A methionine, flexible and nonpolar, sits among alanines and charged side chains on a largely helical face of RelE, an addiction module toxin from unclassified Elusimicrobiota. This face is the target of an 83-residue minibinder.

Target sequence: MLFMELEGKSYKLGLDNTSYGLYNIGGGMLANIWVFIDERGHSPVLEFLESLAAKEMAKASAYIGELKRQGHNLRRPLADYIGHGIYELRPGANRVFYFFFMGNTAILLHAIRKKTDKLPQRDMELCVKRKRQAEESGKHRNVFPGGLL

Starting binder: MFSAKEIQEIAELFLYIYARRLIKEKGISKDTNLKEVFKDNPKEVKELKKALKIALKELGEEFGETTEAFIKLFEKTFFEVLE

The two are predicted to dock like this:
């Protein structure tokens, strides 16, 4: 994967048999949204989303869609930076935590129902641990199945 | 403001999550095509349509779409997936 710096921004060069291009890694649509997969092959984020009522599930799906569309440009009130390279999506009363991977991907790490204004230390530590695991092991999966339609 | 393609992607993600729950609850094989999961469970699709209409109305208001236009486009996209 090739990168180029221009005007203080990083750009990813895409290479294939038919074309390659330049796009702004710091802005615009992400190529992927992936989820953290634990050692048993389960996604805690997907399990959390599956537990939601249809209304909350639809809202979370729309916010993940916004994350894909806006990428690094996603701002409050939809998302916020919470430290350690970790961001939070804010679909209603729920929170979905993620980080950016390889410039074109967001990996969803953890999800909770918000109970307080600040993320509990345990949940922050879990996010940090999972981020490290995803970076080192490559255990993650694409959440957009692509073939459904 | 969501484009038709973006609405389609959101609908696909929603259907994927919902299908995962339905697969677990019904003991369906994980290798089943998602369209077949919904095709084989028409009562579930009917109840899902009702819940989605309410949810889509709120999303349209939140994201600045006219409620009717957003609902129609999402429903068209969503139910074309199920046909």
């Amino acid at each position: 994967m090739l990168f180029m710096e221009l005007e203080g921004k990083s750009y990813k060069l895409g290479l294939d048999n038919t074309s390659y291009g330049l796009y702004n890694i710091g802005g615009g649509m992400l190529a992927n949204i992936w989820v953290f997969i634990d050692e048993r092959g389960h996604s805690p984020v997907l399990e959390f989303l599956e537990s939601l009522a249809a209304k909350e599930m639809a809202k979370a799906s729309a916010y993940i869609g916004e994350l894909k569309r806006q990428g690094h440009n996603l701002r409050r009130p939809l998302a916020d930076y919470i430290g350690h390279g970790i961001y939070e999506l804010r679909p209603g009363a729920n929170r979905v935590f993620y980080f950016f991977f390889m410039g074109n991907t967001a990996i969803l790490l953890h999800a909770i129902r918000k109970k307080t204004d600040k993320l509990p230390q345990r949940d922050m530590e879990l996010c940090v641990k999972r981020k490290r695991q995803a970076e080192e092991s490559g255990k993650h999966r694409n959440v957009f199945p692509g073939g459904l339609l | 403001m969501f484009s038709a393609k973006e609405i389609q992607e959101i609908a696909e993600l929603f259907l994927y999550i919902y299908a995962r729950r339905l697969i677990k609850e019904k003991g369906i094989s994980k290798d089943t095509n998602l369209k077949e999961v919904f095709k084989d469970n028409p009562k579930e699709v009917k109840e899902l349509k009702k819940a989605l209409k309410i949810a889509l109305k709120e999303l349209g208001e939140e994201f600045g779409e006219t409620t009717e236009a957003f609902i129609k486009l999402f429903e068209k996209t969503f139910f074309e997936v199920l046909e």

All structures and outcomes here are model predictions, untested by experiment.

The methionine is target M57. The binder's first helix lays F14, I17 and Y18 against it, while its third helix runs past target A54 to E66. In each trial, a script makes one or two replacements in the current lead, meaning the best design so far. Replaced residues always belong to the binder.

Trial 1 makes I10→L + I17→Y in the first helix. I10 rests on target S61 and A62, and I17 on target L49, E50 and M57. Here the pair sharply lowers predicted binding, and no reliable pose emerges. Tyrosine may be too bulky for its site, but the reshaped side chain at position 10 could also be responsible.

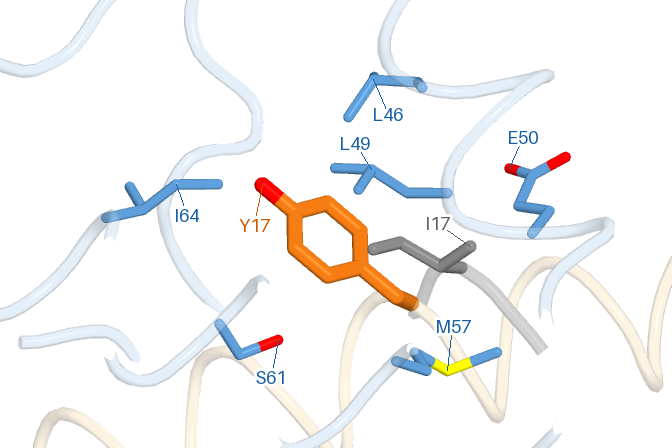
I17→Y near target L49, E50 and M57, with the old side chain gray, the new one orange and target residues blue. Here and below, any dashes link polar atoms that lie close in one sampled model; the description keeps to bonds found in a majority of the models.

Trial 2 makes I17→W + Y18→W, replacing neighbors that both touch target M57. The predicted interface is far worse than that of the current lead. The binder cannot be placed with confidence, perhaps because adjacent indole rings need more room than the methionine's surroundings offer.

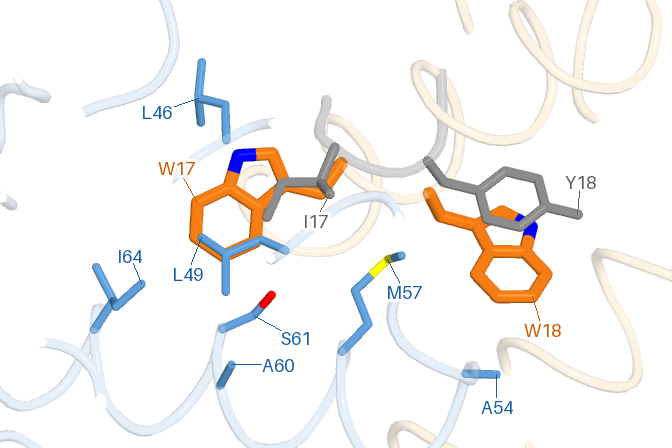
I17→W + Y18→W with target L49, A54, M57 and S61.

Trial 3 makes R20→H. This first-helix arginine lies against target L46 and forms a salt bridge with target E50. The replacement is predicted to be about neutral for binding, and is not kept. Histidine only grazes E50, so the bridge seems dispensable, possibly because binder K24 also pairs with that glutamate in the starting design.

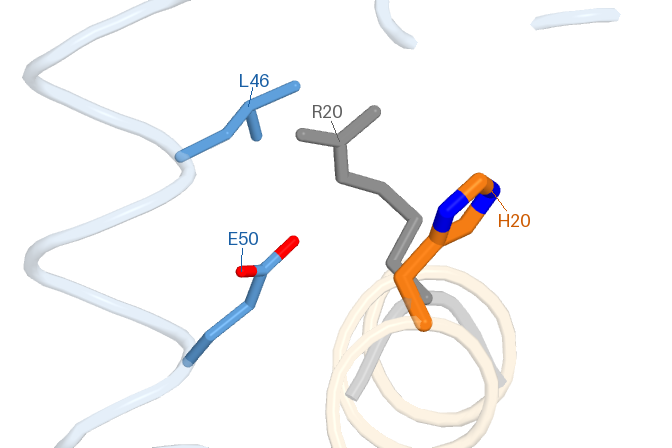
R20→H beside target L46 and E50.

Trial 4 makes F14→L + I17→K. F14 covers target A54, M57 and A58, next to the site of I17. The binder bearing both is predicted to engage the target far less tightly than the current lead. Its position is uncertain. Shrinking one nonpolar side chain while charging another plausibly spoils the packing around M57.

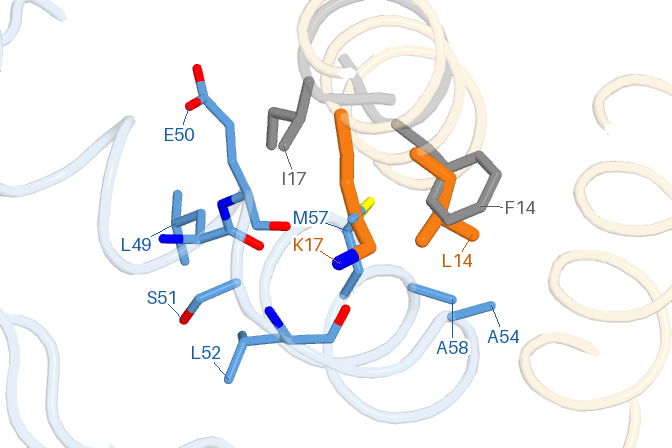
F14→L + I17→K laid onto the earlier pose, with target L49, A54, M57 and A58.

Trial 5 makes R21→K + T77→A. R21 lies against target E50 and hydrogen-bonds to the backbone of target E50 and L52, while T77, in the fourth helix, has no lasting target contact. With these replacements, the binder is expected to bind better, and it becomes the current lead. The pose shifts, but lysine keeps the arginine's contacts and alanine makes no steady ones. The contacts therefore do not explain the gain, and neither replacement can claim it alone.

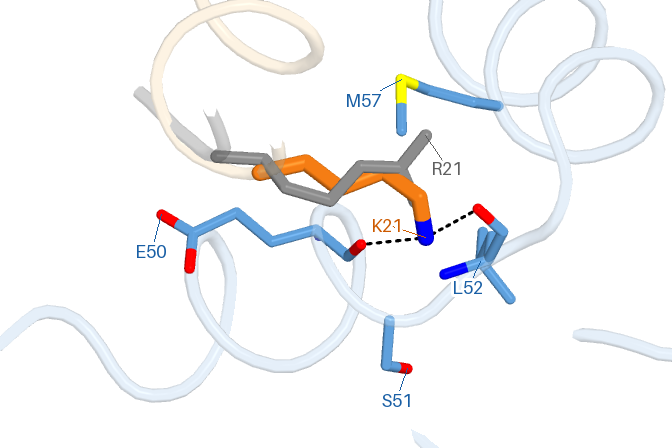
R21→K with target E50, S51, L52 and M57.

Trial 6 makes K21→I + A55→Q. K21 holds those backbone hydrogen bonds, and A55, in the third helix, touches target K55. Predicted binding drops steeply, leaving no dependable pose. Isoleucine's side chain cannot donate a hydrogen bond, and glutamine may crowd a space that suits alanine. Either could account for the loss.

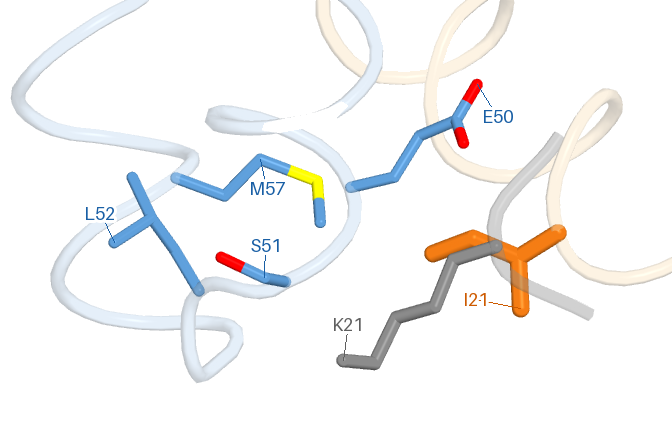
K21→I with target E50, S51, L52 and M57.

Trial 7 makes I10→V + F14→W. In the current lead, I10 touches target S61, A62 and G65, and F14 covers target A54, M57 and A58. Here the pair lowers predicted binding. Valine no longer reaches G65, and tryptophan finds the same partners as phenylalanine. Mass may have been removed where it is useful and added where it is not.

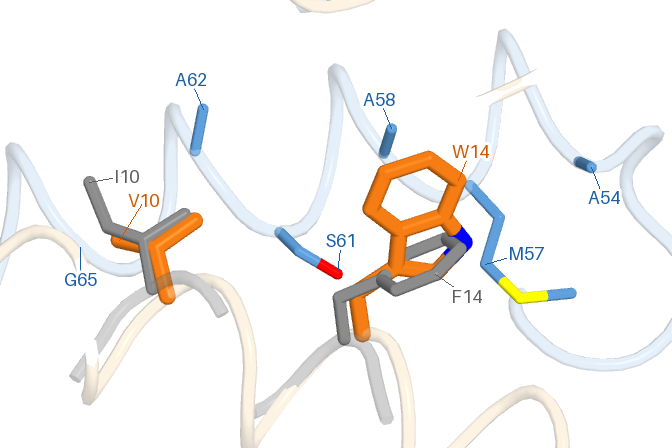
I10→V + F14→W, with the old binder laid onto the new pose, near target M57, A58, S61 and G65.

Trial 8 makes F2→Y + L34→M. F2, in the N-terminal loop, lies on target E66 and R69, and L34, in the second helix, touches target L148. The modelled interface is about as good as that of the current lead, which stays. Tyrosine hydrogen-bonds to E66, but the packing on R69 and L148 goes, as do the contacts of binder L59 with target A58 and binder F63 with E66. Gains and losses may cancel.

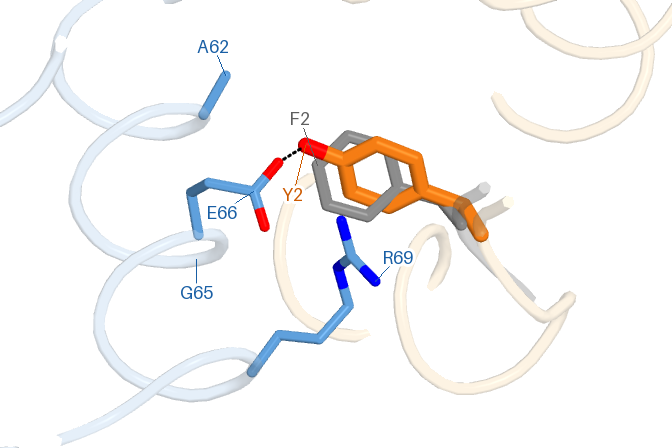
F2→Y near target E66 and R69.

Trial 9 makes L13→A. This first-helix leucine fits against target S61, I64 and F144. Applied to this binder, the replacement is predicted to be strongly detrimental. Alanine scarcely reaches F144, and although binder I17 now meets that ring, binder L59 leaves target A58. In this pose, the leucine's nonpolar packing appears hard to replace.

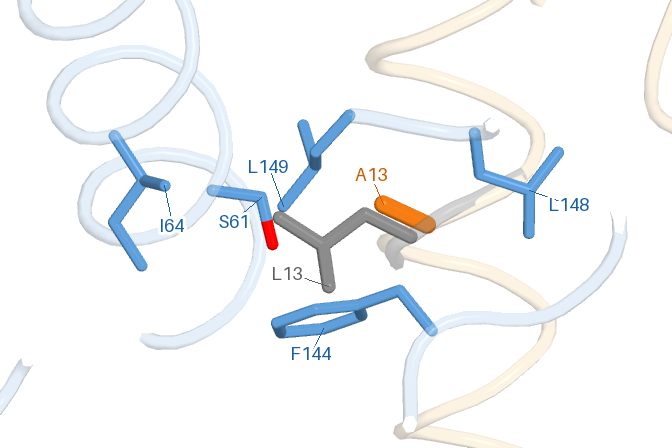
L13→A with target S61, I64 and F144.

Trial 10 makes I10→F + K21→E, altering the residue over target S61, A62 and G65 and the donor to the backbone of target E50 and L52. The variant is predicted to engage the target much less tightly than the current lead, and has no trustworthy pose. A ring may not fit so close to the target helix, while glutamate would bring negative charge to backbone carbonyls and to E50 itself.

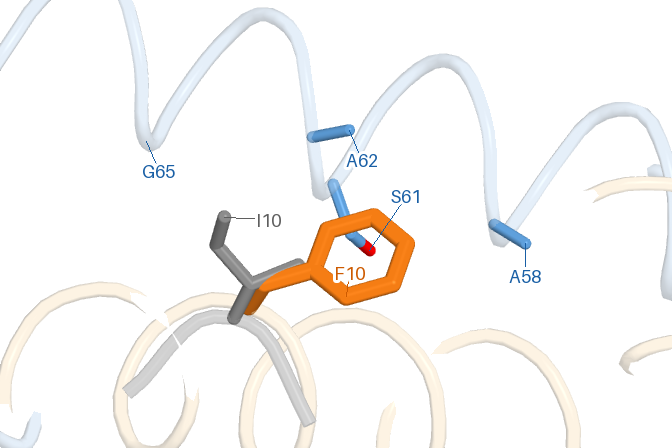
I10→F laid onto the earlier pose, with target S61, A62 and G65.

Trial 11 makes E12→P + Y16→Q in the first helix. E12 just brushes target L148, and Y16 rests on target P145 and L148. If both are made, the binder is expected to bind far worse. Proline has no steady contact, glutamine keeps only P145, and binder I10 loses target S61, although binder K21 gains target M57. Proline lacks the backbone NH that a helix uses, so distortion is a likely contributor, alongside the lost aromatic surface.

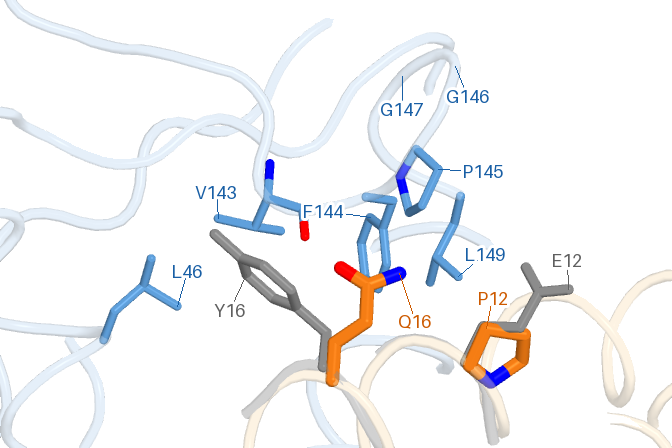
E12→P + Y16→Q near target V143, F144 and P145.

Trial 12 makes K21→S, changing only the lysine that hydrogen-bonds to the backbone of target E50 and L52. Predicted binding drops. Serine keeps its contacts with E50 but loses the bond to L52, while binder E12 settles against target L148. A long, positively charged donor seems to serve this site better than a short, neutral one.

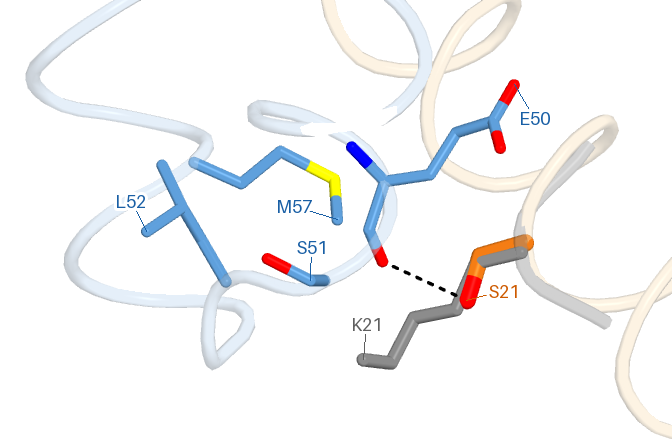
K21→S with target E50, S51 and L52.

Trial 13 makes I10→Q + R20→M. I10 spans target S61, A62 and G65, while R20 touches target L46 and pairs with target E50. Here the replacements greatly lower predicted binding. Glutamine retains only A62, methionine merely lies against E50, and binder L59 loses target A58. Since histidine is tolerated at position 20, suspicion falls more on position 10, though this trial does not isolate it.

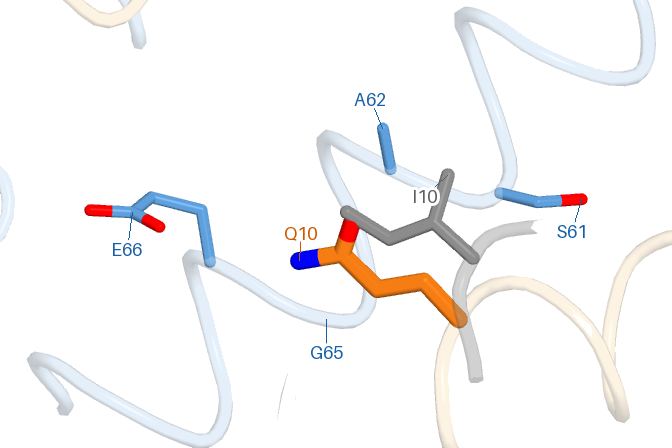
I10→Q with target S61, A62 and G65.

Trial 14 makes M1→P + E58→Q. The terminal M1 skims target R69, and E58, in the third helix, forms a salt bridge with target K55. The predicted interface roughly equals that of the current lead, and neither replacement is kept. Proline likewise skims R69, and glutamine hydrogen-bonds to K55, which suggests that a neutral polar partner suffices there.

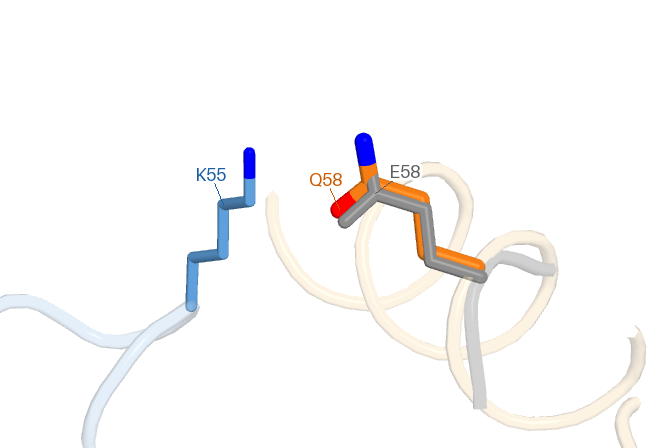
E58→Q beside target K55.

Trial 15 makes I17→K + E62→A. I17 sits on target L49, E50 and M57. E62, in the third helix, forms a salt bridge with target K59 and both touches and hydrogen-bonds to target Y63. The pair is predicted to be highly detrimental, and the binding arrangement is left unresolved. As in trial 4, lysine puts charge in a largely nonpolar site, but alanine also removes the means of making those polar links.

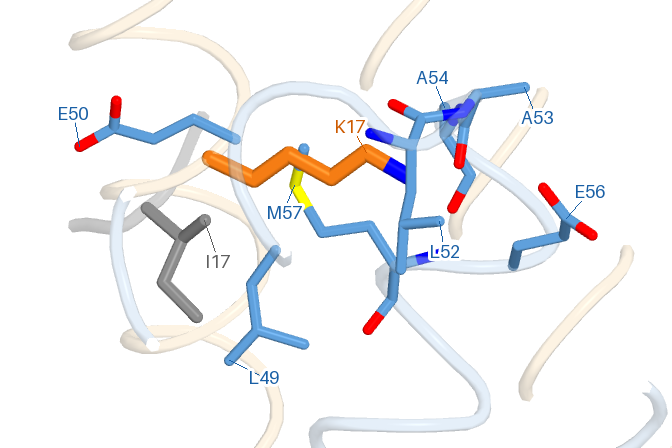
I17→K laid onto the earlier pose, with target L49, E50 and M57.

Trial 16 makes L13→N, at the leucine against target S61, I64 and F144. The binder bearing it is predicted to engage the target less tightly than the current lead. Asparagine keeps F144 and hydrogen-bonds to the backbone of target G146, while binder Y16 and I17 gain target V143 and F144, respectively. These contacts may explain why it costs less than alanine, without making up for S61 and I64.

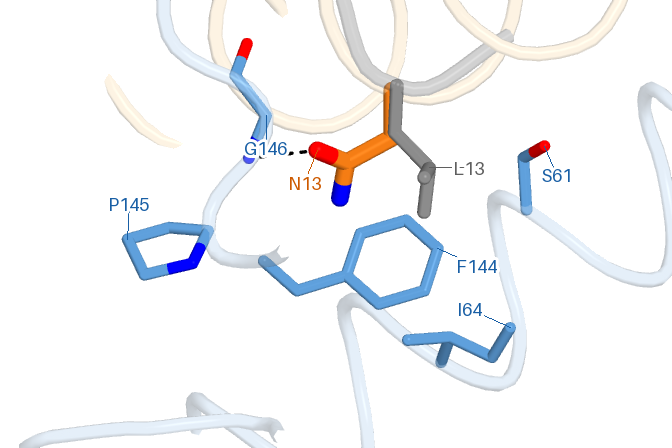
L13→N with target S61, I64, F144 and G146.

Trial 17 makes F63→R. This third-helix phenylalanine lies against target Y63 and E66. With the replacement, the binder is expected to bind better, and it becomes the current lead. Arginine forms a salt bridge with E66, despite the like charge of target R69 nearby. The pose also shifts: binder F14 trades target A54 for S61, binder L52 and A55 meet target A58, and binder F2 and A55 leave target E66 and K55, respectively. Both the charge pairing and the new seating probably contribute.

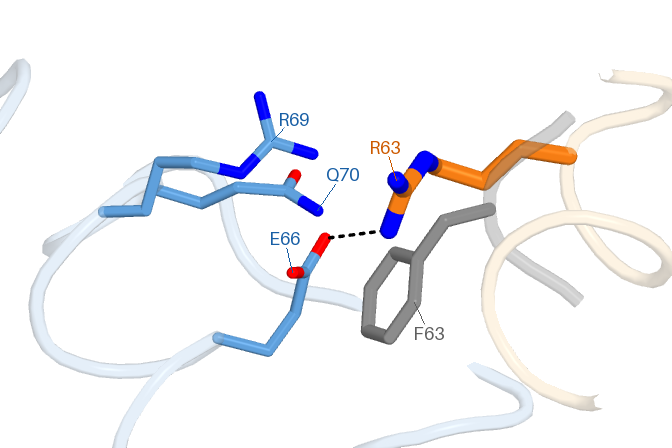
F63→R, with the old binder laid onto the new pose, near target E66, R69 and Q70.

Trial 18 makes L13→S + E44→D. L13 still touches target S61, I64 and F144, while E44, in the third helix, has no persistent contact. Predicted binding stays about level, and the current lead is retained. Serine touches target L148 instead, aspartate remains unengaged, binder E47 gains target A54, and binder Y16 loses L148. These contacts do not readily explain the tolerance, given trials 9 and 16. The need for leucine may depend on the pose or on the accompanying replacement.

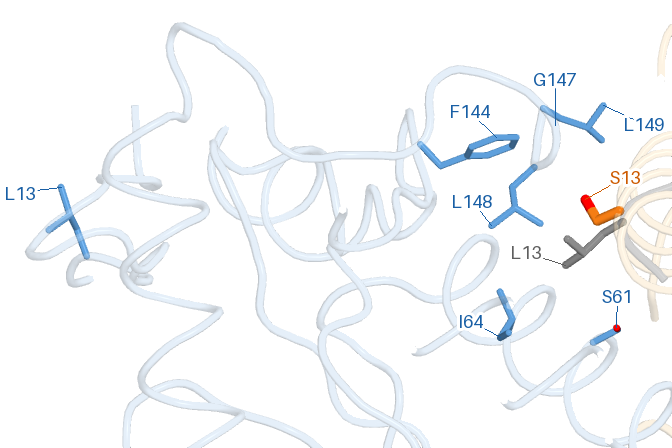
L13→S with target S61, I64, F144 and L148.

Trial 19 makes F2→Y + A55→S. F2 now only brushes target E66 and R69, and A55 rests on target A58 and K59. Here the pair raises predicted binding and is kept. Tyrosine lies against E66 and R69 and hydrogen-bonds to E66, serine hydrogen-bonds to the backbone of K59, and binder L59 gains E66. Each hydroxyl finds a partner, which may explain the gain. Tyrosine brings no net benefit in trial 8, but both the background and the second replacement differ there, so the credit cannot be divided.

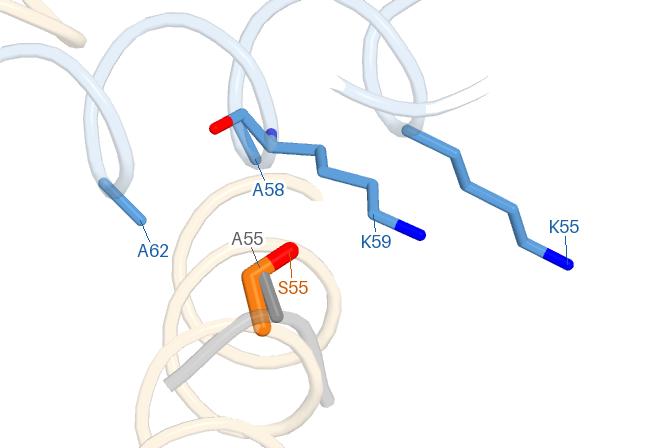
A55→S with target K55, A58, K59 and A62.

The best design overall carries F2→Y + R21→K + A55→S + F63→R + T77→A. It is predicted to bind far better than the starting binder, with a confidently modelled interface.

Final binder: MYSAKEIQEIAELFLYIYARKLIKEKGISKDTNLKEVFKDNPKEVKELKKALKISLKELGEERGETTEAFIKLFEKAFFEVLE

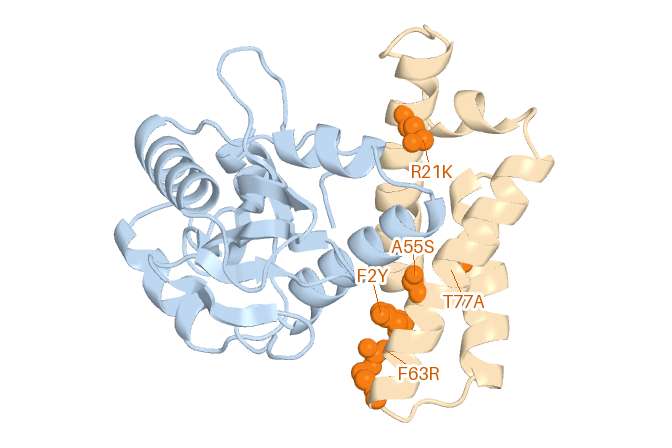
The final complex, with the target pale blue, the binder pale orange and side chains that differ from the start as orange spheres.

For this target, the predictions favor a nonpolar center on the binder's first helix: isoleucine at 10 against target S61 and G65, phenylalanine at 14 over target M57, A58 and S61, and isoleucine at 17 against target L49, E50 and M57. Every variant altering these positions fares worse, although each carries two replacements. Leucine at 13, against target I64 and F144, is the safest choice, even though serine is tolerated in one setting.

Around that center, the predictions favor matched polar groups: lysine at 21 for the backbone of target E50 and L52, arginine at 63 for target E66, and, as a pair, tyrosine at 2 for E66 and serine at 55 for the backbone of target K59. The salt bridges from binder positions 20 and 58 appear more negotiable. The changes to avoid are added bulk or charge in the center, proline within the first helix, and a short, nonpolar or acidic side chain at position 21.